# Side-chain swaps in a minibinder for 2-C-methyl-D-erythritol 2,4-cyclodiphosphate synthase

A leucine on the face of a helix, one turn from a glutamate, marks this site on 2-C-methyl-D-erythritol 2,4-cyclodiphosphate synthase from *Nitrosococcus oceani*. An 82-residue helical minibinder lies across that helix and its neighbour.

Target sequence: MRIGHGFDAHRFGSTGKLILGGVEIPHEQGLIAHSDGDVVIHALCDALLGGAALGDIGRHFPDTSAEFKNADSQKLLHRVMVLLKEHGFKVSNGDMTIIAQIPKLAPYLPAMRETLALALGLPLQRFNIKATTTERMGYIGRAEGIAAHAVVLLLEEQ

Starting binder: QNLEDAASREEFMRAFRNIAESRGGRLTRALQRAVFRAAAIYFGQAEVYDAIKAQMLSEYPGEPLEEEDKAAIERDKARYVQ

Folding the sequences together gives this model.
């Protein structure tokens, strides 16, 4: 078994939609990124790649690639899952924490959980996602952006 | 490629069934949007996407979709399916 961890953070400032865990969330600004800014999915991709010892999302999906320019983060996650399968890995379980002062994320967590569990090939009982603030401390507390952590357990297929 | 596509479809359907059963064997509006979007992204060929969507609906009853849901599903199909 292998543990993988991922972390990502992005700054508010996009005129686009706020998308987290594949779910559109009403908010005045989206996150600034080359993709759709889905910091939750990016952290999950890094956890998956990290557990497989395959580096990070930037190694596999460089900003200069025409194929992945402006790509939907959920498509990137699918490509990561294909890569894991090619290296003989599958996911046993996962857990995520979104760190945001605003907006309130609780109403959207169930849909994120469904979307991400489907992508990982997991039943809902093996995937969790939760949100917390930083109690108004630091860049999260000032509402400058959103961060996410992901942890996954990988199994090696024999 | 064709062998990989068949195996990928079977795995996708297995994951879908696990989630649908966790919800009591019924597809909410939100779940339908999520799984149809995933199918469009994962199986960007129209023939495969249409077959998977039909199979999902045949296996589990879906809640009626609002016009907003239908529009979102069609936008995802247009974006990802060739």
């Amino acid at each position: 078994m292998r543990i993988g961890h991922g972390f990502d953070a992005h700054r508010f400032g996009s005129t686009g939609k706020l998308i987290l865990g594949g779910v559109e969330i009403p908010h005045e600004q989206g996150l600034i990124a080359h993709s759709d800014g889905d910091v939750v999915i990016h952290a999950l991709c890094d956890a998956l790649l990290g557990g497989a010892a395959l580096g990070d999302i930037g190694r596999h999906f460089p900003d200069t690639s025409a194929e992945f320019k402006n790509a939907d983060s959920q498509k990137l996650l699918h490509r990561v899952m294909v890569l894991l399968k090619e290296h003989g890995f599958k996911v046993s379980n996962g857990d995520m924490t979104i760190i945001a002062q605003i907006p309130k994320l609780a109403p959207y967590l169930p849909a994120m959980r469904e979307t991400l569990a489907l992508a990982l090939g997991l039943p809902l009982q093996r995937f969790n996602i939760k949100a917390t603030t930083t109690e108004r401390m630091g860049y999260i507390g000032r509402a400058e952006g959103i961060a996410a952590h992901a942890v996954v357990l990988l199994l090696e297929e024999q | 490629q064709n062998l990989e596509d068949a195996a990928s479809r079977e795995e996708f359907m297995r994951a879908f069934r696990n989630i649908a059963e966790s919800r009591g064997g019924r597809l909410t509006r939100a779940l339908q949007r999520a799984v149809f979007r995933a199918a469009a992204i994962y199986f960007g060929q129209a023939e495969v996407y249409d077959a998977i969507k039909a199979q999902m609906l045949s296996e589990y009853p879906g809640e009626p979709l609002e016009e907003e849901d239908k529009a979102a599903i069609e936008r995802d199909k247009a974006r990802y399916v060739q």

All structures and outcomes here are computed, and none is measured in an experiment. Each trial is compared with the parent sequence, the best design up to that point. Swaps are always in the binder.

## Trial 1: V35Y and R37H

Q: What happens when helix 2 takes two aromatic rings, V35Y and R37H?

A: The variant is a far poorer predicted binder. In the parent sequence, V35 rests on target L118, while R37 forms a salt bridge with target D72 and a hydrogen bond with Q74. The variant cannot be placed reliably, so crowding and loss of charge are both only possible causes.

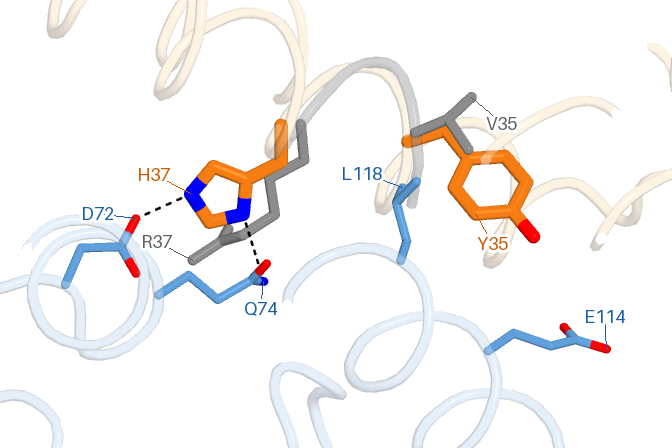
V35Y and R37H near target D72, Q74, E114 and L118, with old side chains gray, new ones orange and target residues blue. Here and below, any dashes link polar atoms that lie close in one sampled model; the description keeps to bonds found in a majority of the models.

## Trial 2: A34R

Q: How does a long, positive side chain fare on helix 2, with A34R?

A: It is expected to enhance affinity greatly, and it enters the parent sequence. Alanine only grazes target T115 and L118, whereas arginine lies against A111 and forms a salt bridge with E114. Reach and complementary charge probably explain the gain.

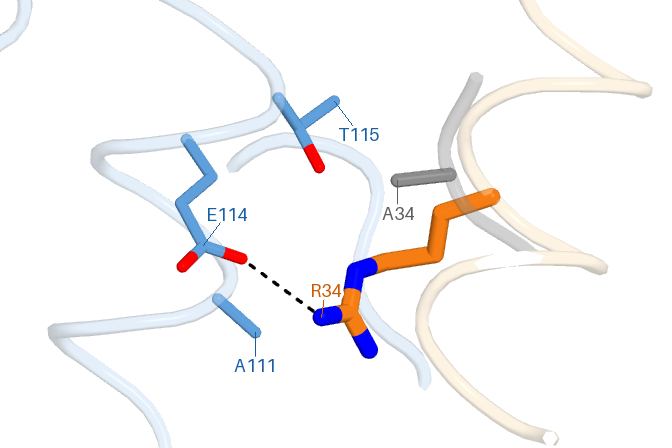
A34R beside target A111, E114 and T115.

## Trial 3: N18M and R37K

Q: What follows from N18M on helix 1 and R37K on helix 2?

A: Predicted affinity is about the same, and neither swap is kept. Methionine retains the contact with target P123 but gives up hydrogen bonds to Q125 and the L124 backbone. Lysine preserves the links to target D72 and Q74, suggesting that either positive residue serves.

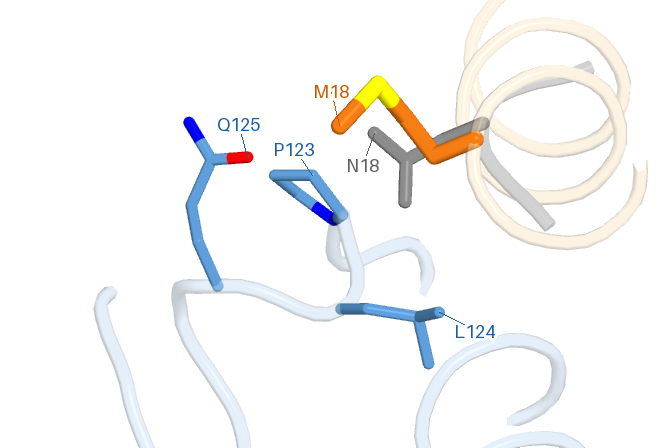
N18M beside target P123, L124 and Q125.

## Trial 4: N18M and V35Y

Q: What if N18M is paired with V35Y?

A: This pair is expected to reduce affinity sharply. M18 still meets target P123, and Y35 meets L118, but binder A38 loses its contact with that leucine. Since N18M is tolerated in trial 3, tyrosine is the likelier cause, perhaps being too bulky for the space valine fills.

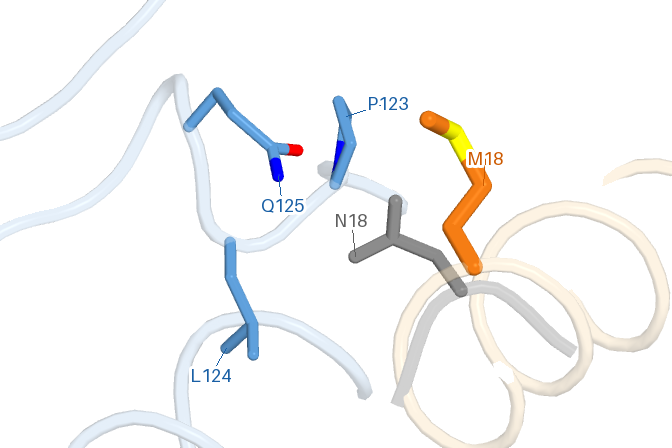
N18M with target P123, L124 and Q125.

## Trial 5: S8D and A15H

Q: How do S8D in the N-terminal loop and A15H on helix 1 affect the design?

A: Predicted binding hardly changes, so the parent sequence stays. D8 forms a salt bridge with target K85 as binder E11 loses its own. H15 trades target L118 for L122, P123 and a hydrogen bond to the G121 backbone. The gains and losses may cancel.

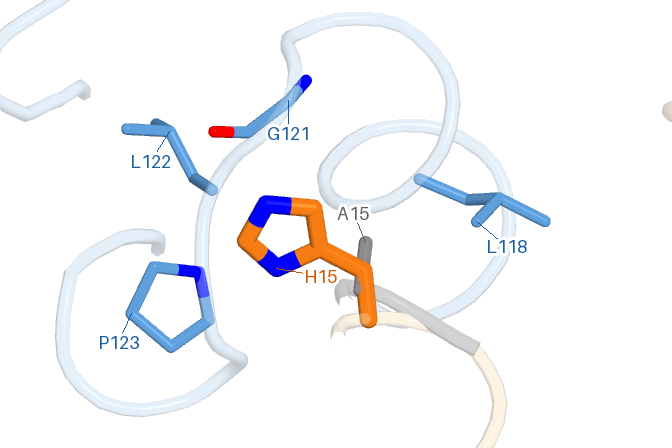
A15H near target L118, G121, L122 and P123.

## Trial 6: N18E

Q: What does a negative charge on helix 1, N18E, do?

A: It gives a much poorer predicted binder. N18 touches target P123 and hydrogen-bonds to Q125 and the L124 backbone, while the variant has no dependable pose. Methionine loses those bonds at little apparent cost in trial 3, so the charge itself may be the problem.

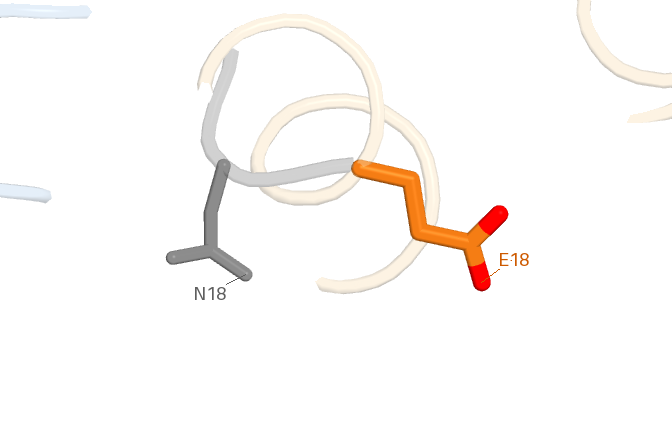
N18E, with the old binder laid onto the new pose and no target residue close enough to draw.

## Trial 7: A15S and Y80R

Q: What comes of A15S on helix 1 with Y80R on helix 4?

A: Together they are expected to reduce affinity. S15 keeps alanine's contacts with target L118 and G121 and adds a hydrogen bond to the L122 backbone. R80 loses tyrosine's hydrogen bond to target D72 and its packing against K75, which seems the likelier source of harm.

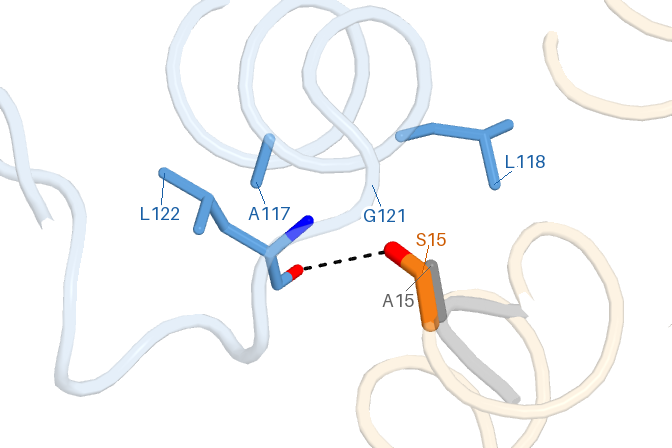
A15S near target A117, L118, G121 and L122.

## Trial 8: S8D and R34N

Q: How does the design respond to S8D in the loop and R34N on helix 2?

A: It becomes a far poorer predicted binder. D8 again pairs with target K85, but the short, neutral N34 scarcely reaches A111 or E114, and arginine's salt bridge is gone. S8D is tolerated in trial 5, which points to R34N.

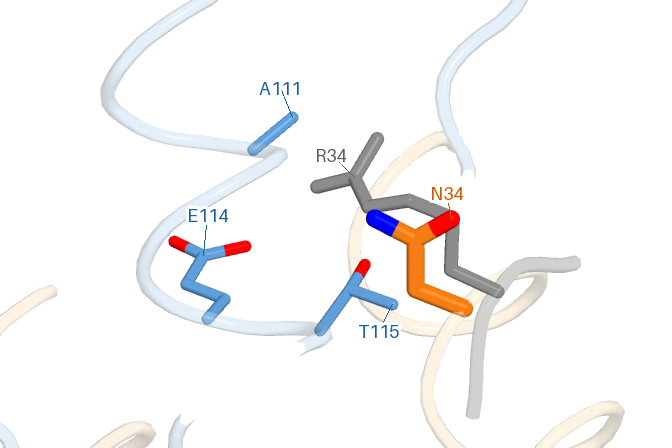
R34N beside target A111, E114 and T115.

## Trial 9: A30D and A38L

Q: What results when two helix 2 alanines are replaced, in A30D and A38L?

A: The result is a better predicted binder, and both swaps are carried forward. Position 30 has no lasting target contact before or after. A38 touches only target L118, while leucine spans T115, L118 and A119. Fuller hydrophobic packing is a plausible reason, though neither swap is tested alone.

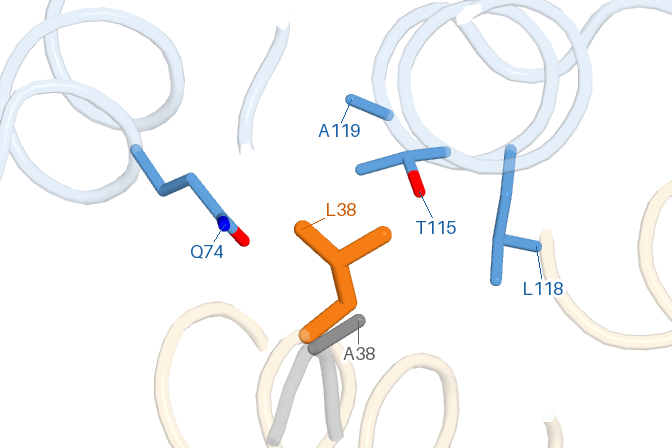
A38L near target Q74, T115, L118 and A119.

## Trial 10: D5S and A7M

Q: What is the effect of D5S and A7M in the N-terminal loop?

A: They are expected to enhance affinity slightly, and both join the parent sequence. S5 gives up a salt bridge with target K85, while M7 reaches target G121, which alanine does not. Binder A6 also settles against target H78, M81 and V82, so the loop may sit more snugly.

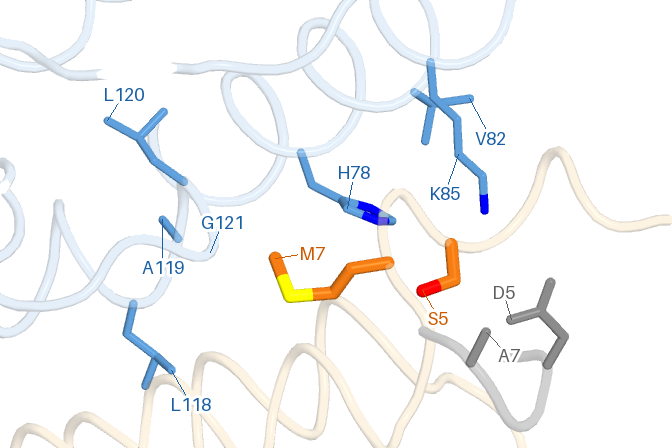
D5S and A7M near target H78, V82, K85 and G121, with the old binder laid onto the new pose.

## Trial 11: A46P

Q: Does a proline in helix 3, A46P, matter?

A: Expected affinity is essentially unchanged, and the swap is dropped. Neither residue makes steady contact with the target. Proline often disturbs helices, but this position appears to tolerate it.

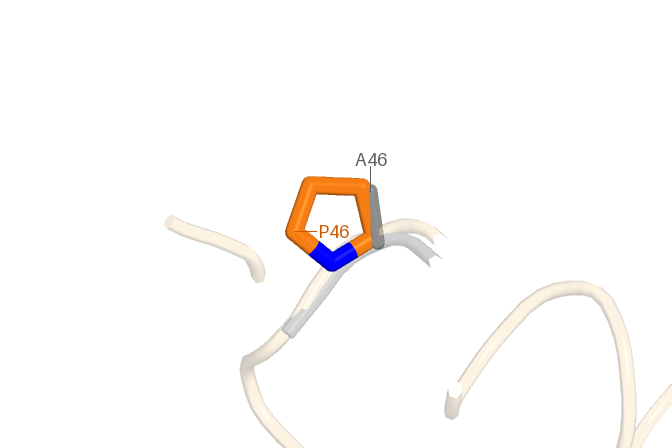
A46P, with no target residue near enough to draw.

## Trial 12: F16W and R23H

Q: How do F16W and R23H on helix 1 fare?

A: The variant is a comparable predicted binder and is not kept. Either ring at position 16 only brushes target L118. H23 replaces the salt bridge to target E114 with a hydrogen bond, which may suffice while binder R34 supplies a positive charge.

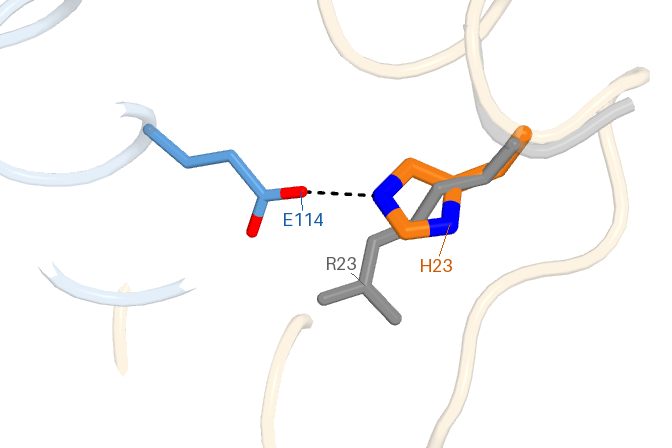
R23H beside target E114.

## Trial 13: A6D

Q: What does an acidic residue in the loop, A6D, change?

A: Predicted affinity holds level, and alanine stays. Aspartate keeps the contacts with target M81 and V82 and adds K85, but loses a backbone hydrogen bond to H78. The exchange appears roughly even.

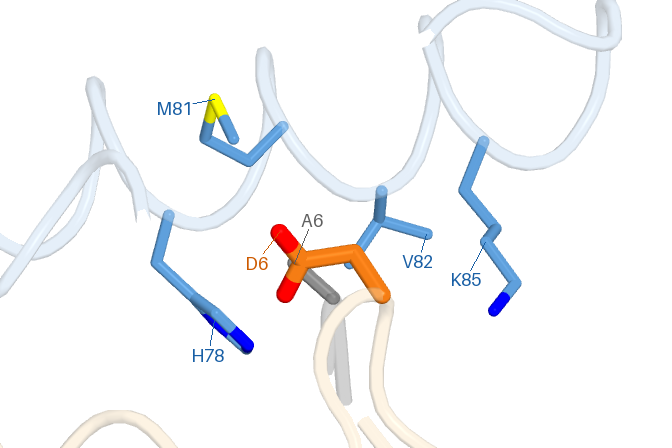
A6D near target H78, M81, V82 and K85.

## Trial 14: R34W

Q: How does a large aromatic side chain on helix 2, R34W, perform?

A: A large reduction in affinity is expected. Tryptophan lies against target E114, T115 and L118, but loses the E114 salt bridge and the hydrogen bonds to T115 and the A111 backbone. Binder A15 and V35 also leave target L118. Taken with alanine and asparagine, this suggests the position needs positive charge as well as reach.

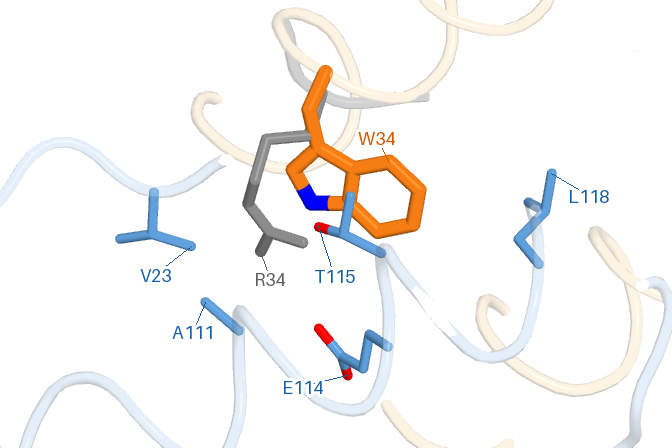
R34W near target A111, E114, T115 and L118.

## Trial 15: S5D

Q: What happens when S5D returns aspartate to the loop?

A: Predicted binding is much the same, so serine remains. S5 skims target H78, V82 and K85, while D5 rests on V82 without regaining its salt bridge. This hints that the small gain in trial 10 owes more to A7M.

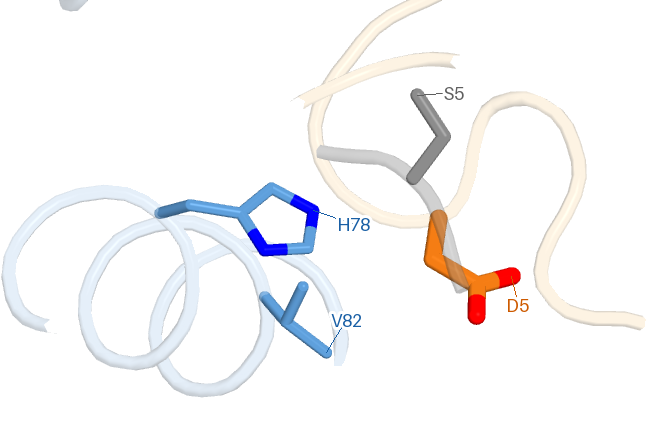
S5D beside target H78 and V82.

## Trial 16: L38H and I41N

Q: What do the polar swaps L38H and I41N do on helix 2?

A: They make a poorer predicted binder. H38 keeps leucine's neighbours and hydrogen-bonds to the target T115 backbone. N41 gains hydrogen bonds but loses isoleucine's packing against target Q74 and K75, and binder R37 loses its salt bridge to D72. Burying polar groups may cost more than the new bonds repay, though the swaps cannot be separated.

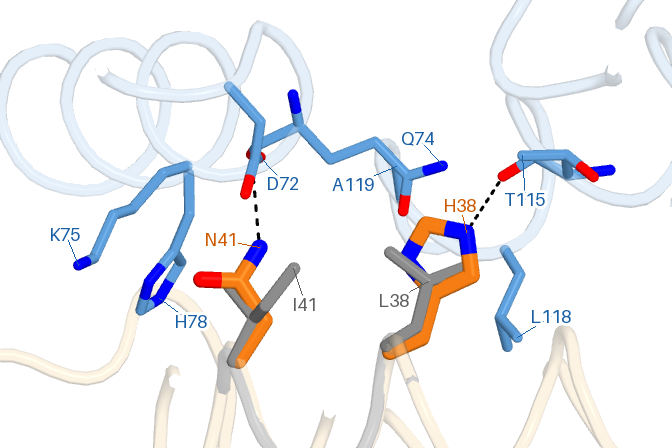
L38H and I41N near target Q74, K75, H78, T115, L118 and A119.

## Trial 17: L3F and Y80R

Q: What follows from L3F near the N-terminus and Y80R on helix 4?

A: The pair is expected to reduce affinity. L3 has no steady target contact, and F3 only grazes E86. R80 loses the hydrogen bond to target D72 and hardly meets K75, whose like charge may repel it. Y80R is shared with trial 7, making it the likelier cause.

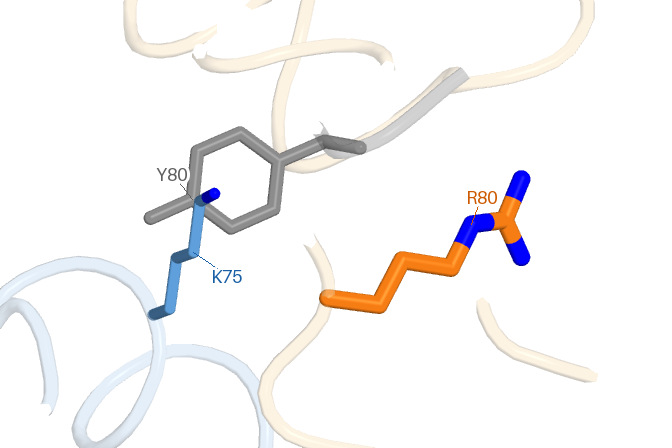
Y80R beside target K75, with the old binder laid onto the new pose.

## The design with D5S, A7M, A30D, A34R and A38L

The best design overall comes from trial 10. It is a far better predicted binder than the start, and its interface is modelled with confidence.

Final binder: QNLESAMSREEFMRAFRNIAESRGGRLTRDLQRRVFRLAAIYFGQAEVYDAIKAQMLSEYPGEPLEEEDKAAIERDKARYVQ

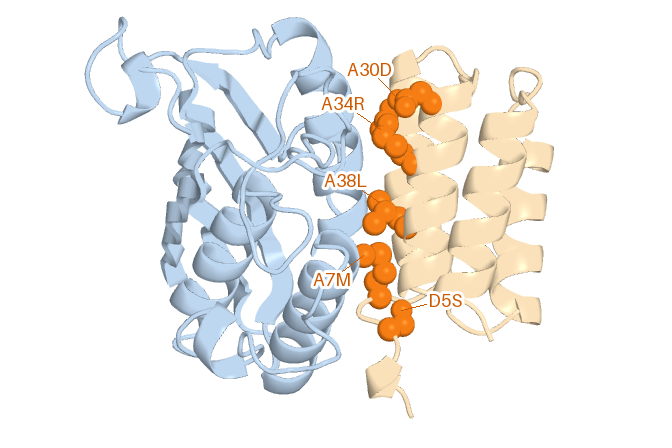
The whole final complex, with the target pale blue, the binder pale orange and side chains that differ from the start as orange spheres.

## What this target wants from a binder

The predictions most clearly favor arginine at binder position 34, where it reaches target E114. Alanine, asparagine and tryptophan all fare far worse. Around target L118 they favor a hydrophobic patch of binder F12, A15, I19, V35 and L38, with I41 and Y42 extending the interface to target H78. Near target D72, they support arginine or lysine at position 37 and tyrosine at 80.

The predictions argue against glutamate at binder position 18. On the weaker evidence of paired swaps, they also disfavor a bulky ring at 35, polar residues at 38 and 41 together, and arginine at 80. The N-terminal loop and position 46 appear tolerant, with little effect on predicted affinity.